Scientist: The target is a bacterial glycine cleavage system H protein: MKYTEEHEWLRVDGDLVVVGITAHAAEQLGDVVFVELPEPETQAAQGDEVCVIESVKAASDILAPLDGEIVEVNEKLLKSPGLVNEDPLGTWFFKMKIDDMSVLDDFMDEDAYNEMIG

The starting binder is an antibody Fv: VH: QVQLQQWGAGLLKPSETLSLTCAVYGGSFDGHWWSWIRQPPGKGLEWIGEIFQAGRIYYNPSLKSRVTMSVDTSKNQFSLKVSSVTAADTAVYFCARSERGYGAMGVWGKGTTVTVSS VL: QSVLTQPPSASGTPGQRVSISCSGSSSIMIKQFVWWYQQLPGTAPKLLIFADDQRPSGVPDRFSGSKSGTSASLAISGLRSEDEADYYCAAYDGKLRSDVFGTGTKVTVL

Predicted complex (target, then binder):
Amino acid sequence: MKYTEEHEWLRVDGDLVVVGITAHAAEQLGDVVFVELPEPETQAAQGDEVCVIESVKAASDILAPLDGEIVEVNEKLLKSPGLVNEDPLGTWFFKMKIDDMSVLDDFMDEDAYNEMIG
Amino acid sequence: QVQLQQWGAGLLKPSETLSLTCAVYGGSFDGHWWSWIRQPPGKGLEWIGEIFQAGRIYYNPSLKSRVTMSVDTSKNQFSLKVSSVTAADTAVYFCARSERGYGAMGVWGKGTTVTVSS
Amino acid sequence: QSVLTQPPSASGTPGQRVSISCSGSSSIMIKQFVWWYQQLPGTAPKLLIFADDQRPSGVPDRFSGSKSGTSASLAISGLRSEDEADYYCAAYDGKLRSDVFGTGTKVTVL
């Protein structure tokens, strides 16, 4: 599993990259009450704002971690955003198809991520 | 304990506009979906629509051309209007609040009986 | 437009187990959680089960929910006369961006 500086986790599932937020990010947000997801088949560039996430404390965007196509979204989050707090590592937001899986080597592993968040 | 009180005119003529209000007592307004549901006599439940805080509103597609929902956060109230009513709009109308972080409706008003004369 | 289909009625004697099915399309039943509501005669609905199988505080553990494939089930064990009510499943329909209630099941305690 790989991690971004934006507190996303990235998991490989076949030819897809599965994206969610870390337990650290979910804790910092607090109780999540709303999620907006992108439409499937959306082309995204790295850094594009693709999801909105709102908690009782704050609103934030989830950024596309890579260039690629968003092929699937986790529709359970539309009516059950609280899953993000209950099981952040088991709760994915979207899946991406990308051209070159080797770009994942540029992201942090768990030890590097844990060092970054202190 | 959170409680919902609802009121509005219970007897209408065809073509009039139904107007109902639901007030929230003993709890926070923020972070919840607020819904209207109706039940014709002897029939099942029909979801009318829901609203989340600052104007995120979704309507049942079969009713959306005639339905308007709104909030007044200063009064902790939300409202339903159904235009151009017919006898088919005769029902008990309920307001409801979602659980925080989940779309399930955990708190319900007692219902308002609306009759549209034939 | 979407239909969550339930049997129109179910019955049992006190102490028996009664099960109520709820079926719908895979786009709803697999991609979304199922909720269950109890409606006692002359009252507003009450949330009984959420997220397929979770009970809110105050709901007795003799009520249980489950889901397999495109079918969900509400079970009432140790049936009591106070359980005589209408029961509705519900779910979010992502294609219509709306909630949908099932057709409803009247439970009679004989």
């Amino acid at each position: 599993m790989k991690y971004t500086e934006e507190h996303e986790w990235l998991r490989v599932d076949g030819d897809l990259v599965v994206v969610g937020i870390t337990a650290h990010a979910a804790e910092q947000l607090g109780d999540v009450v709303f999620v907006e997801l992108p439409e499937p088949e959306t082309q995204a560039a790295q850094g594009d704002e693709v999801c909105v996430i709102e908690s009782v404390k704050a609103a934030s965007d989830i950024l596309a971690p890579l260039d690629g196509e968003i092929v699937e979204v986790n529709e359970k989050l539309l009516k059950s955003p609280g899953l993000v707090n209950e099981d952040p590592l088991g709760t994915w937001f979207f899946k991406m198809k990308i051209d070159d899986m080797s770009v994942l080597d540029d992201f942090m592993d768990e030890d590097a991520y844990n060092e970054m968040i202190g | 304990q959170v409680q919902l009180q609802q009121w509005g005119a219970g007897l209408l003529k065809p073509s009039e506009t139904l107007s109902l209000t639901c007030a929230v007592y003993g709890g926070s307004f923020d972070g919840h979906w607020w819904s209207w549901i109706r039940q014709p006599p002897g029939k099942g439940l029909e979801w009318i629509g829901e609203i989340f805080q600052a104007g995120r509103i979704y309507y049942n597609p079969s009713l959306k051309s005639r339905v308007t929902m709104s909030v007044d956060t200063s009064k902790n109230q939300f409202s339903l209007k159904v235009s151009s009513v017919t006898a088919a709009d005769t029902a008990v109308y309920f307001c409801a609040r979602s659980e925080r972080g989940y779309g399930a409706m955990g708190v319900w008003g007692k219902g308002t009986t609306v009759t549209v004369s034939s | 437009q979407s239909v969550l289909t339930q049997p129109p009625s179910a019955s049992g004697t006190p102490g028996q187990r009664v099960s109520i099915s709820c079926s719908g399309s895979s786009s709803i039943m697999i991609k979304q959680f199922v909720w269950w509501y109890q409606q006692l005669p002359g009252t507003a609905p009450k949330l009984l089960i959420f997220a397929d199988d979770q009970r809110p505080s105050g709901v007795p553990d003799r009520f249980s929910g489950s889901k397999s494939g495109t079918s969900a089930s509400l079970a009432i064990s140790g049936l009591r006369s106070e359980d005589e009510a209408d029961y509705y499943c519900a779910a979010y329909d992502g294609k219509l961006r709306s909630d949908v209630f099932g057709t409803g099941t009247k439970v009679t305690v004989l």

Where do they meet?

Colleague: Mainly at the target's helical stretch from E75 to E86 and its strand residues V33, F34 and E54. The prefixes H: and L: mark the binder's heavy and light chains, target residues have no prefix, and numbering is sequential along each chain. Target K79 sits among H:E50, L:D99, L:W35 and L:Y92, while heavy-chain loops cover the strands. All structures and binding effects here are computed rather than measured.

Scientist: Call the best design so far the parent. How would L:K31D change its interaction with the target?

Colleague: It likely wouldn't change predicted binding, so the parent stays. This CDR-L1 lysine rests against E75, and aspartate puts a like charge beside that glutamate. The H:W33 contact with F34 and the H:G101 backbone hydrogen bond to G82 also disappear. The contacts don't explain why this is tolerated.

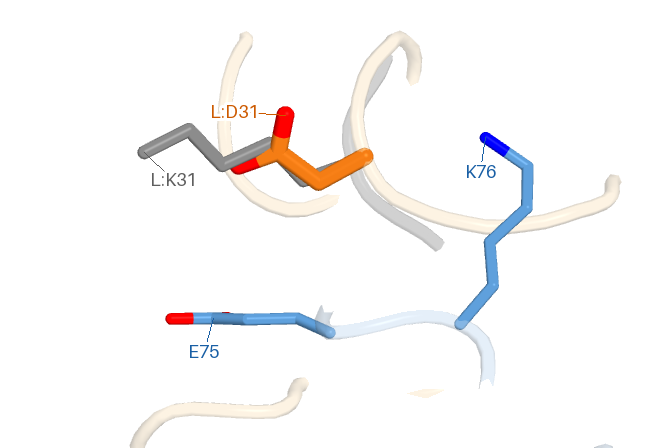
L:K31D beside target E75 and K76, with the old side chain gray, the new one orange and target residues blue. These views use one predicted model apiece and draw its polar contacts as dashes; some don't hold up in repeat predictions, and the text doesn't count them.

Scientist: I'm curious whether H:W33Y+H:Y102V+L:K31W leaves the target bound more firmly.

Colleague: No, far less firmly, by prediction. In the parent, H:W33 touches F34, L:K31 touches E75, and H:Y102 lies against S80 and G82 while hydrogen-bonding to E86. The variant cannot be placed reliably, and no single swap can be blamed.

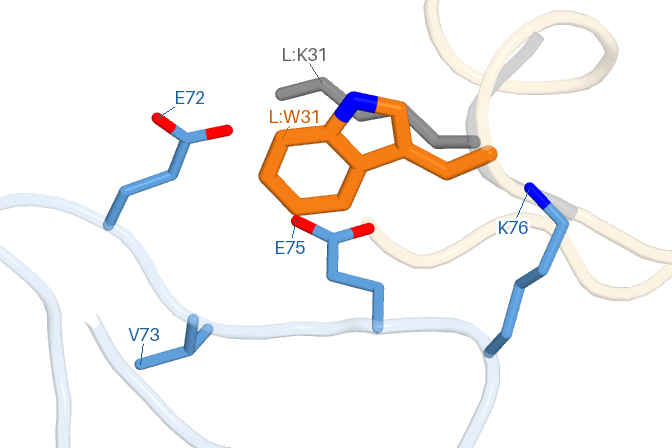
L:K31W laid onto the parent's pose, near target E72, V73, E75 and K76.

Scientist: After H:R56H, how well does the antibody bind?

Colleague: Probably better than before, the prediction says, and this becomes the parent. The CDR-H2 arginine contacts F34 and forms a salt bridge with E54. Histidine keeps F34 and both packs against and hydrogen-bonds to E54, suggesting that a compact polar ring fits these strands well. Elsewhere, H:Y102 adds contacts with S80 and E86, while H:W33 leaves F34.

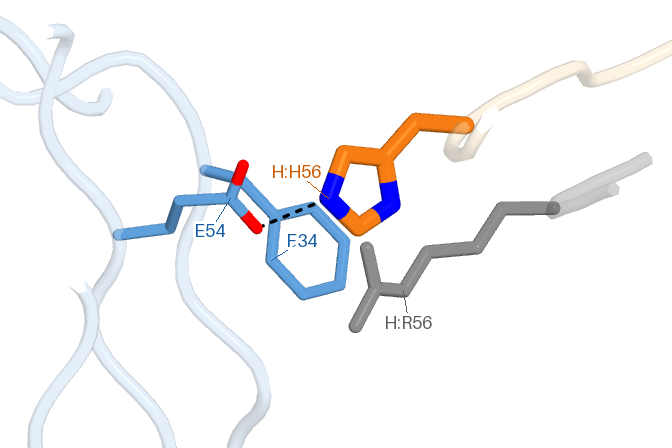
H:R56H with target F34 and E54.

Scientist: Is L:R97D an upgrade over this new parent?

Colleague: No, it's a predicted downgrade. This CDR-L3 arginine pairs with E39 in the starting design but only grazes L78 in the parent. Aspartate makes no lasting contact. Charge reversal near an acidic surface might contribute, though so small a contact change explains little.

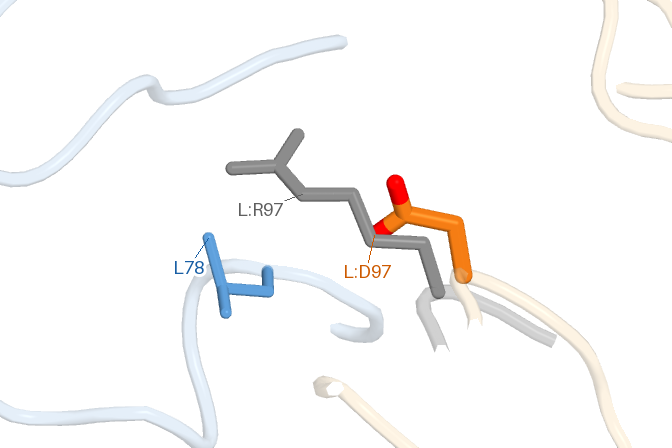
L:R97D near target L78.

Scientist: True or false: L:R97M would boost affinity.

Colleague: False; computed affinity goes down. Methionine also loses the light touch on L78. H:Y102 stops packing against E86, although H:R100 gains a backbone hydrogen bond to G82. Since neutral and acidic replacements both fall short, the positive charge may help at a distance.

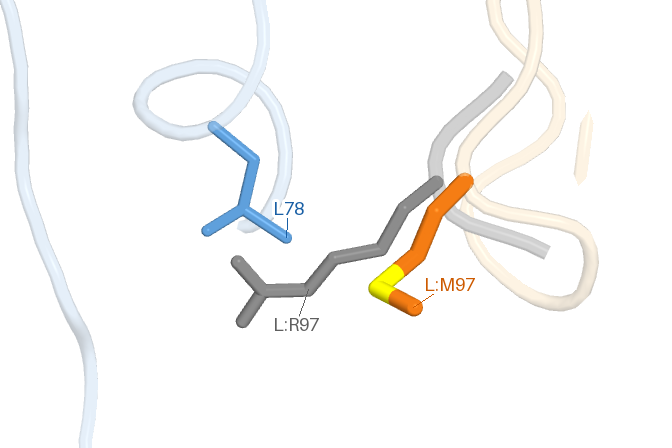
L:R97M near target L78.

Scientist: How would L:Q32K change the interaction?

Colleague: It is predicted to weaken it greatly. The CDR-L1 glutamine hydrogen-bonds to the backbone of E75, and the lysine variant has no dependable placement. A positive charge may be unwelcome so near K76 and K79, but that is an inference.

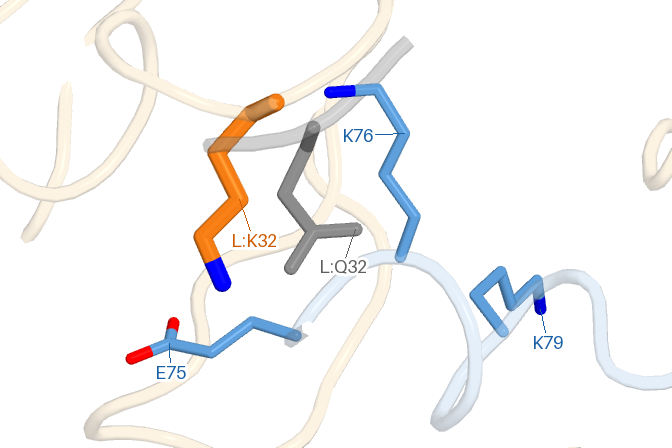
L:Q32K laid onto the parent's pose, with target E75, K76 and K79.

Scientist: I'd like your insight on whether H:R100G holds the target more firmly than the parent does.

Colleague: No, less firmly in the model. This CDR-H3 arginine now lies against D31 and forms a salt bridge with it. Glycine only brushes S80, P81 and G82. Losing the charge pair probably matters, and glycine may also loosen the loop.

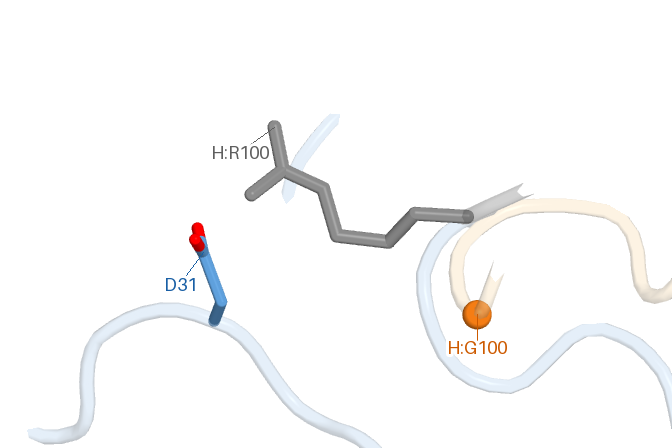
H:R100G with target D31.

Scientist: After H:H56N, how well does it bind?

Colleague: Much less well than before, by prediction. Histidine contacts both F34 and E54, while the asparagine variant yields no trustworthy pose. Asparagine can also form hydrogen bonds, so polarity alone seems insufficient here.

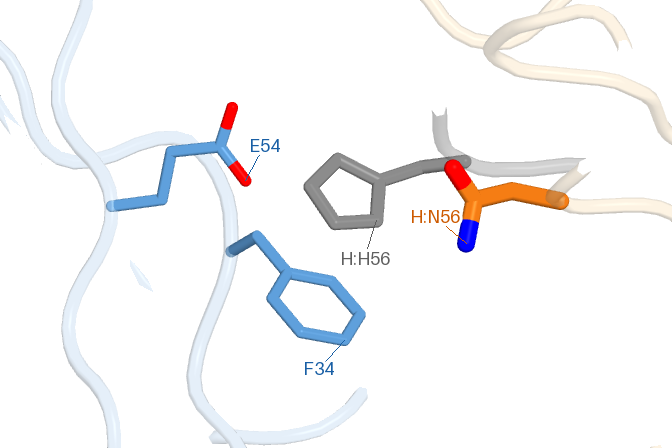
H:H56N with target F34 and E54.

Scientist: Is H:H56M an upgrade over the parent?

Colleague: No, it's a large predicted downgrade. Methionine still touches F34 but gives up the packing and hydrogen bond with E54. Alongside arginine and asparagine, this suggests that the position favors a flat ring and a hydrogen-bonding group in one side chain.

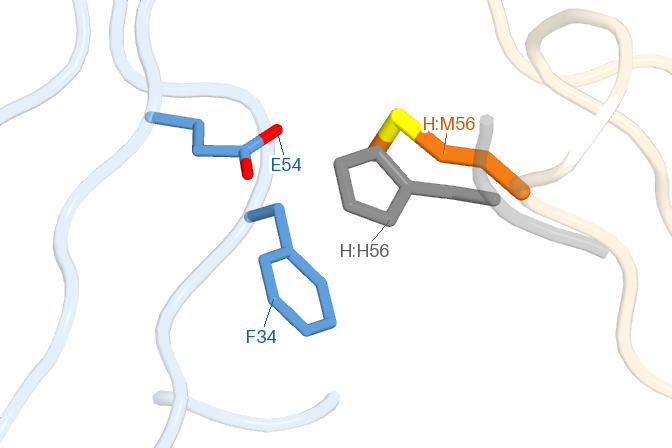
H:H56M with target F34 and E54.

Scientist: True or false: H:G55R would raise affinity.

Colleague: True, predicted affinity goes up, and the swap carries forward. This CDR-H2 glycine has no persistent target contact. Arginine reaches E54 for a salt bridge and hydrogen-bonds to the backbone of S55, while H:R100 gains a backbone bond to G82. The likely benefit is that E54 regains a positive partner while H:H56 stays.

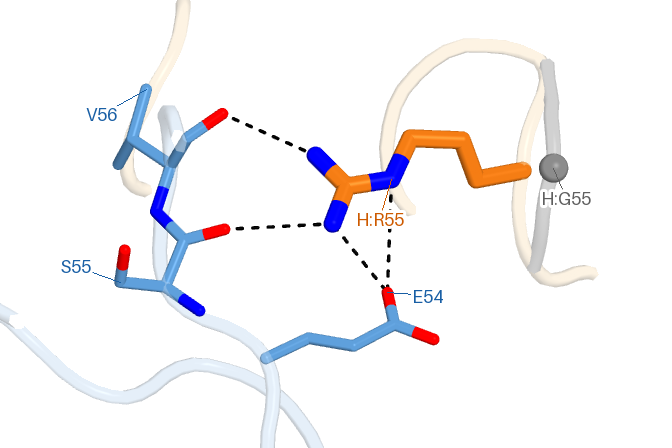
H:G55R with target E54, S55 and V56.

Scientist: How would H:E50Q+H:Q53N+H:G101V change the interaction?

Colleague: It is expected to strengthen it, making this the parent. In CDR-H3, H:G101 only skims the target, whereas valine settles against G82, L83 and E86, plausibly filling spare room. H:E50Q trades a salt bridge with K79 for a hydrogen bond. Neither H:Q53 nor H:N53 keeps contact with the target. The swaps arrive together, so none gets individual credit.

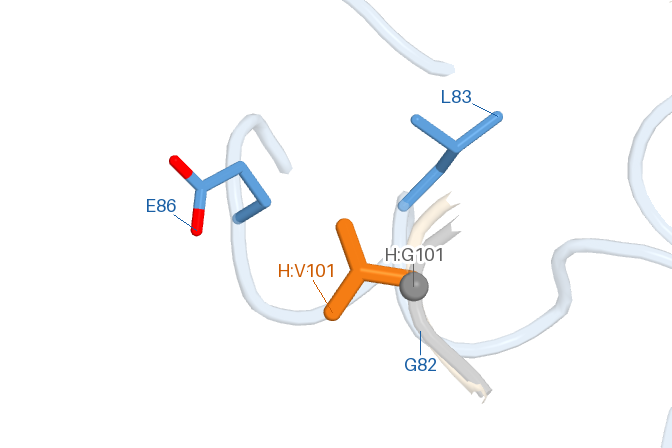
H:G101V with target G82, L83 and E86.

Scientist: I'm curious whether H:R100T+L:K31R+L:Q32Y gives a firmer hold than that parent.

Colleague: No, the modelled hold is weaker. By now H:R100 pairs with D31 and hydrogen-bonds to N85 and the backbones of V32 and G82. Threonine keeps only the G82 bond and touches V33. L:K31R preserves the parent's salt bridge with E75 and adds a backbone bond to K76. L:Q32Y replaces a bond to the E75 backbone with one to its side chain, and rests against E75 and K76. H:Y102 loses its backbone bond to S80. The lost arginine network may outweigh the gains, but this round doesn't isolate it.

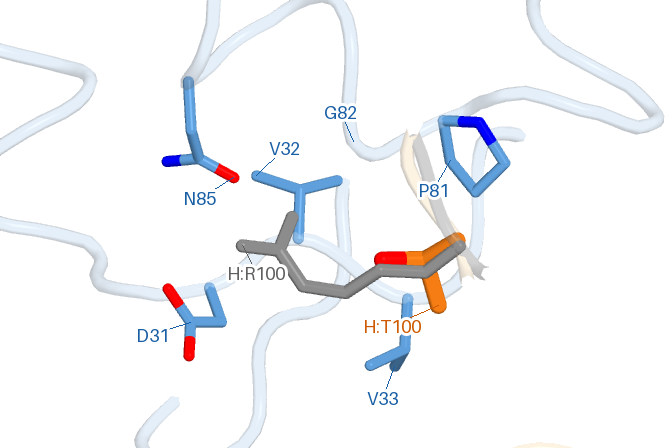
H:R100T with target D31, V32, V33, P81, G82 and N85.

Scientist: After H:Y102N, how well does the antibody bind?

Colleague: About as well as before, by prediction, so the parent stays. Tyrosine leans on L83 and bonds to S80 through its own backbone, while asparagine merely grazes S80. H:V101 loses L83 and L:F33 loses S80, though L:Q32 gains packing against E75. The ring appears dispensable in this parent, which the contacts alone wouldn't suggest.

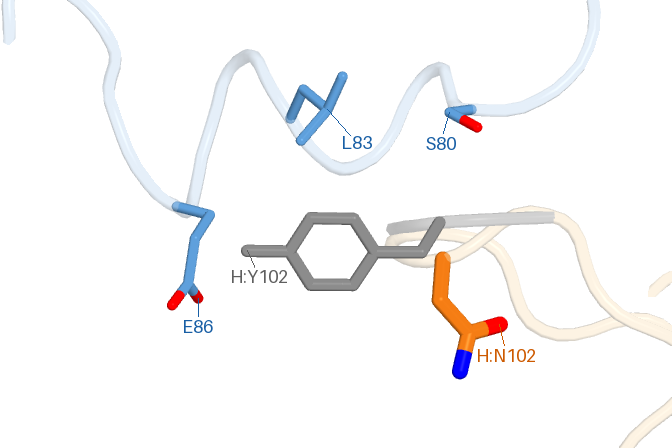
H:Y102N with target S80, L83 and E86.

Scientist: Is H:H56M+L:F33V+L:Y92W an upgrade?

Colleague: No, it's a computed downgrade. Methionine again keeps F34 but drops the E54 hydrogen bond. L:F33 spans K76, S80 and L83, whereas the smaller valine scarcely reaches K76. L:Y92W retains L78 and K79 and adds a bond to the E75 backbone, but L:K31 and L:Q32 lose their hold on E75. New contacts from H:W33 to F34 and H:Y58 to L78 apparently don't compensate. H:H56M hurts alone in an earlier parent, but its share here is uncertain.

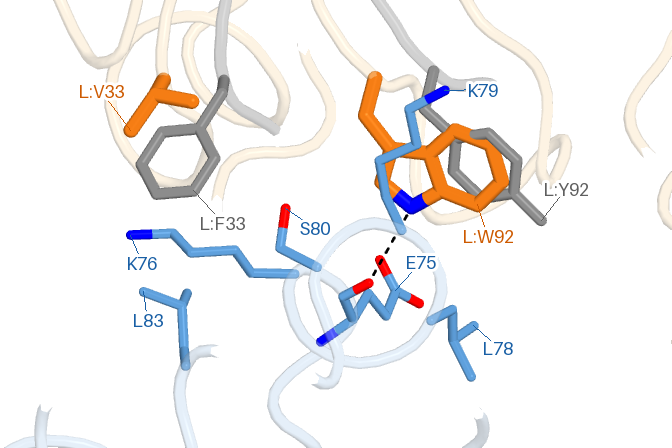
L:Y92W and L:F33V with target E75, K76, L78, K79, S80 and L83.

Scientist: True or false: H:V101L+H:Y102Q+L:S27K would boost affinity.

Colleague: False; expected affinity goes down. Leucine keeps valine's contacts with L83 and E86 but loses G82. Glutamine gives up the L83 packing and S80 backbone bond, only brushing S80. L:S27 and its lysine replacement both just skim E75. Since H:Y102N is tolerated, a poorer fit for leucine is plausible, though unproven.

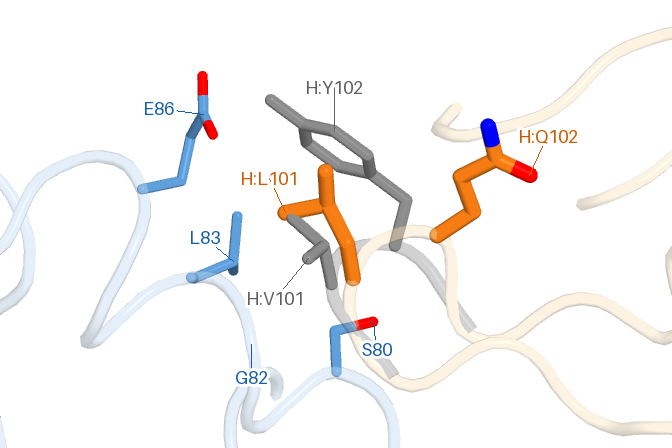
H:V101L and H:Y102Q with target S80, G82, L83 and E86.

Scientist: How would H:R100K change the interaction?

Colleague: It would weaken it, according to the prediction. Lysine retains the D31 salt bridge and G82 backbone bond, but loses the packing against both and the hydrogen bonds to V32 and N85. Charge alone seems insufficient, probably because arginine's broad guanidinium group can engage several partners at once.

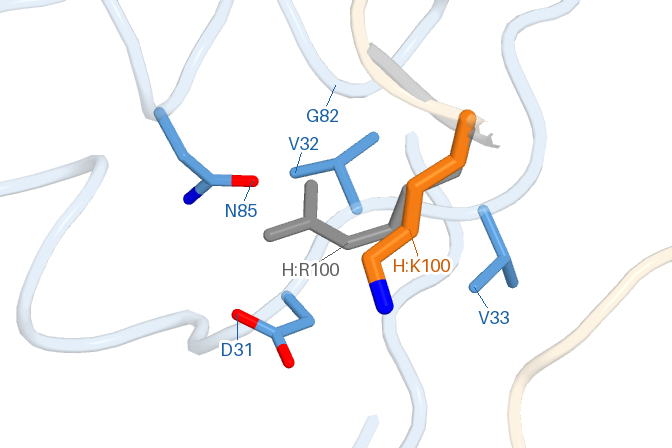
H:R100K with target D31, V32, V33, G82 and N85.

Scientist: Which design comes out best overall?

Colleague: The one carrying H:E50Q+H:Q53N+H:G55R+H:R56H+H:G101V. It is predicted to bind far better than the start, with a confidently modelled interface: VH: QVQLQQWGAGLLKPSETLSLTCAVYGGSFDGHWWSWIRQPPGKGLEWIGQIFNARHIYYNPSLKSRVTMSVDTSKNQFSLKVSSVTAADTAVYFCARSERVYGAMGVWGKGTTVTVSS VL: QSVLTQPPSASGTPGQRVSISCSGSSSIMIKQFVWWYQQLPGTAPKLLIFADDQRPSGVPDRFSGSKSGTSASLAISGLRSEDEADYYCAAYDGKLRSDVFGTGTKVTVL

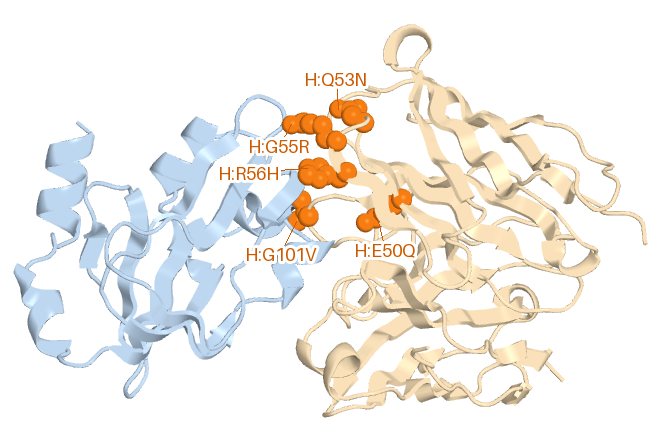
The whole final complex, with the target pale blue, the binder pale orange and side chains that differ from the start as orange spheres.

Scientist: So what does this target want from a binder?

Colleague: The predictions favor arginines facing two acidic residues: H:R55 at E54, and H:R100 at D31, where it also reaches V32 and N85. They favor histidine's polar ring at H:56, spanning F34 and E54, and a neutral hydrogen-bonding glutamine at L:32 against the E75 backbone.

Along the helical stretch, the best design places compact, hydrophobic H:V101 and aromatic L:F33 against L83, and surrounds K79 with the rings of L:W35 and L:Y92, acidic L:D99 and polar H:Q50. Those preferences rest on contacts and combined swaps, so they are less certain. L:31 and H:102 each tolerate a quite different side chain.

The predictions argue against shortening H:R100, even to lysine, or removing the positive charge of L:R97. Among single swaps, they most strongly disfavor lysine at L:32 and asparagine or methionine at H:56.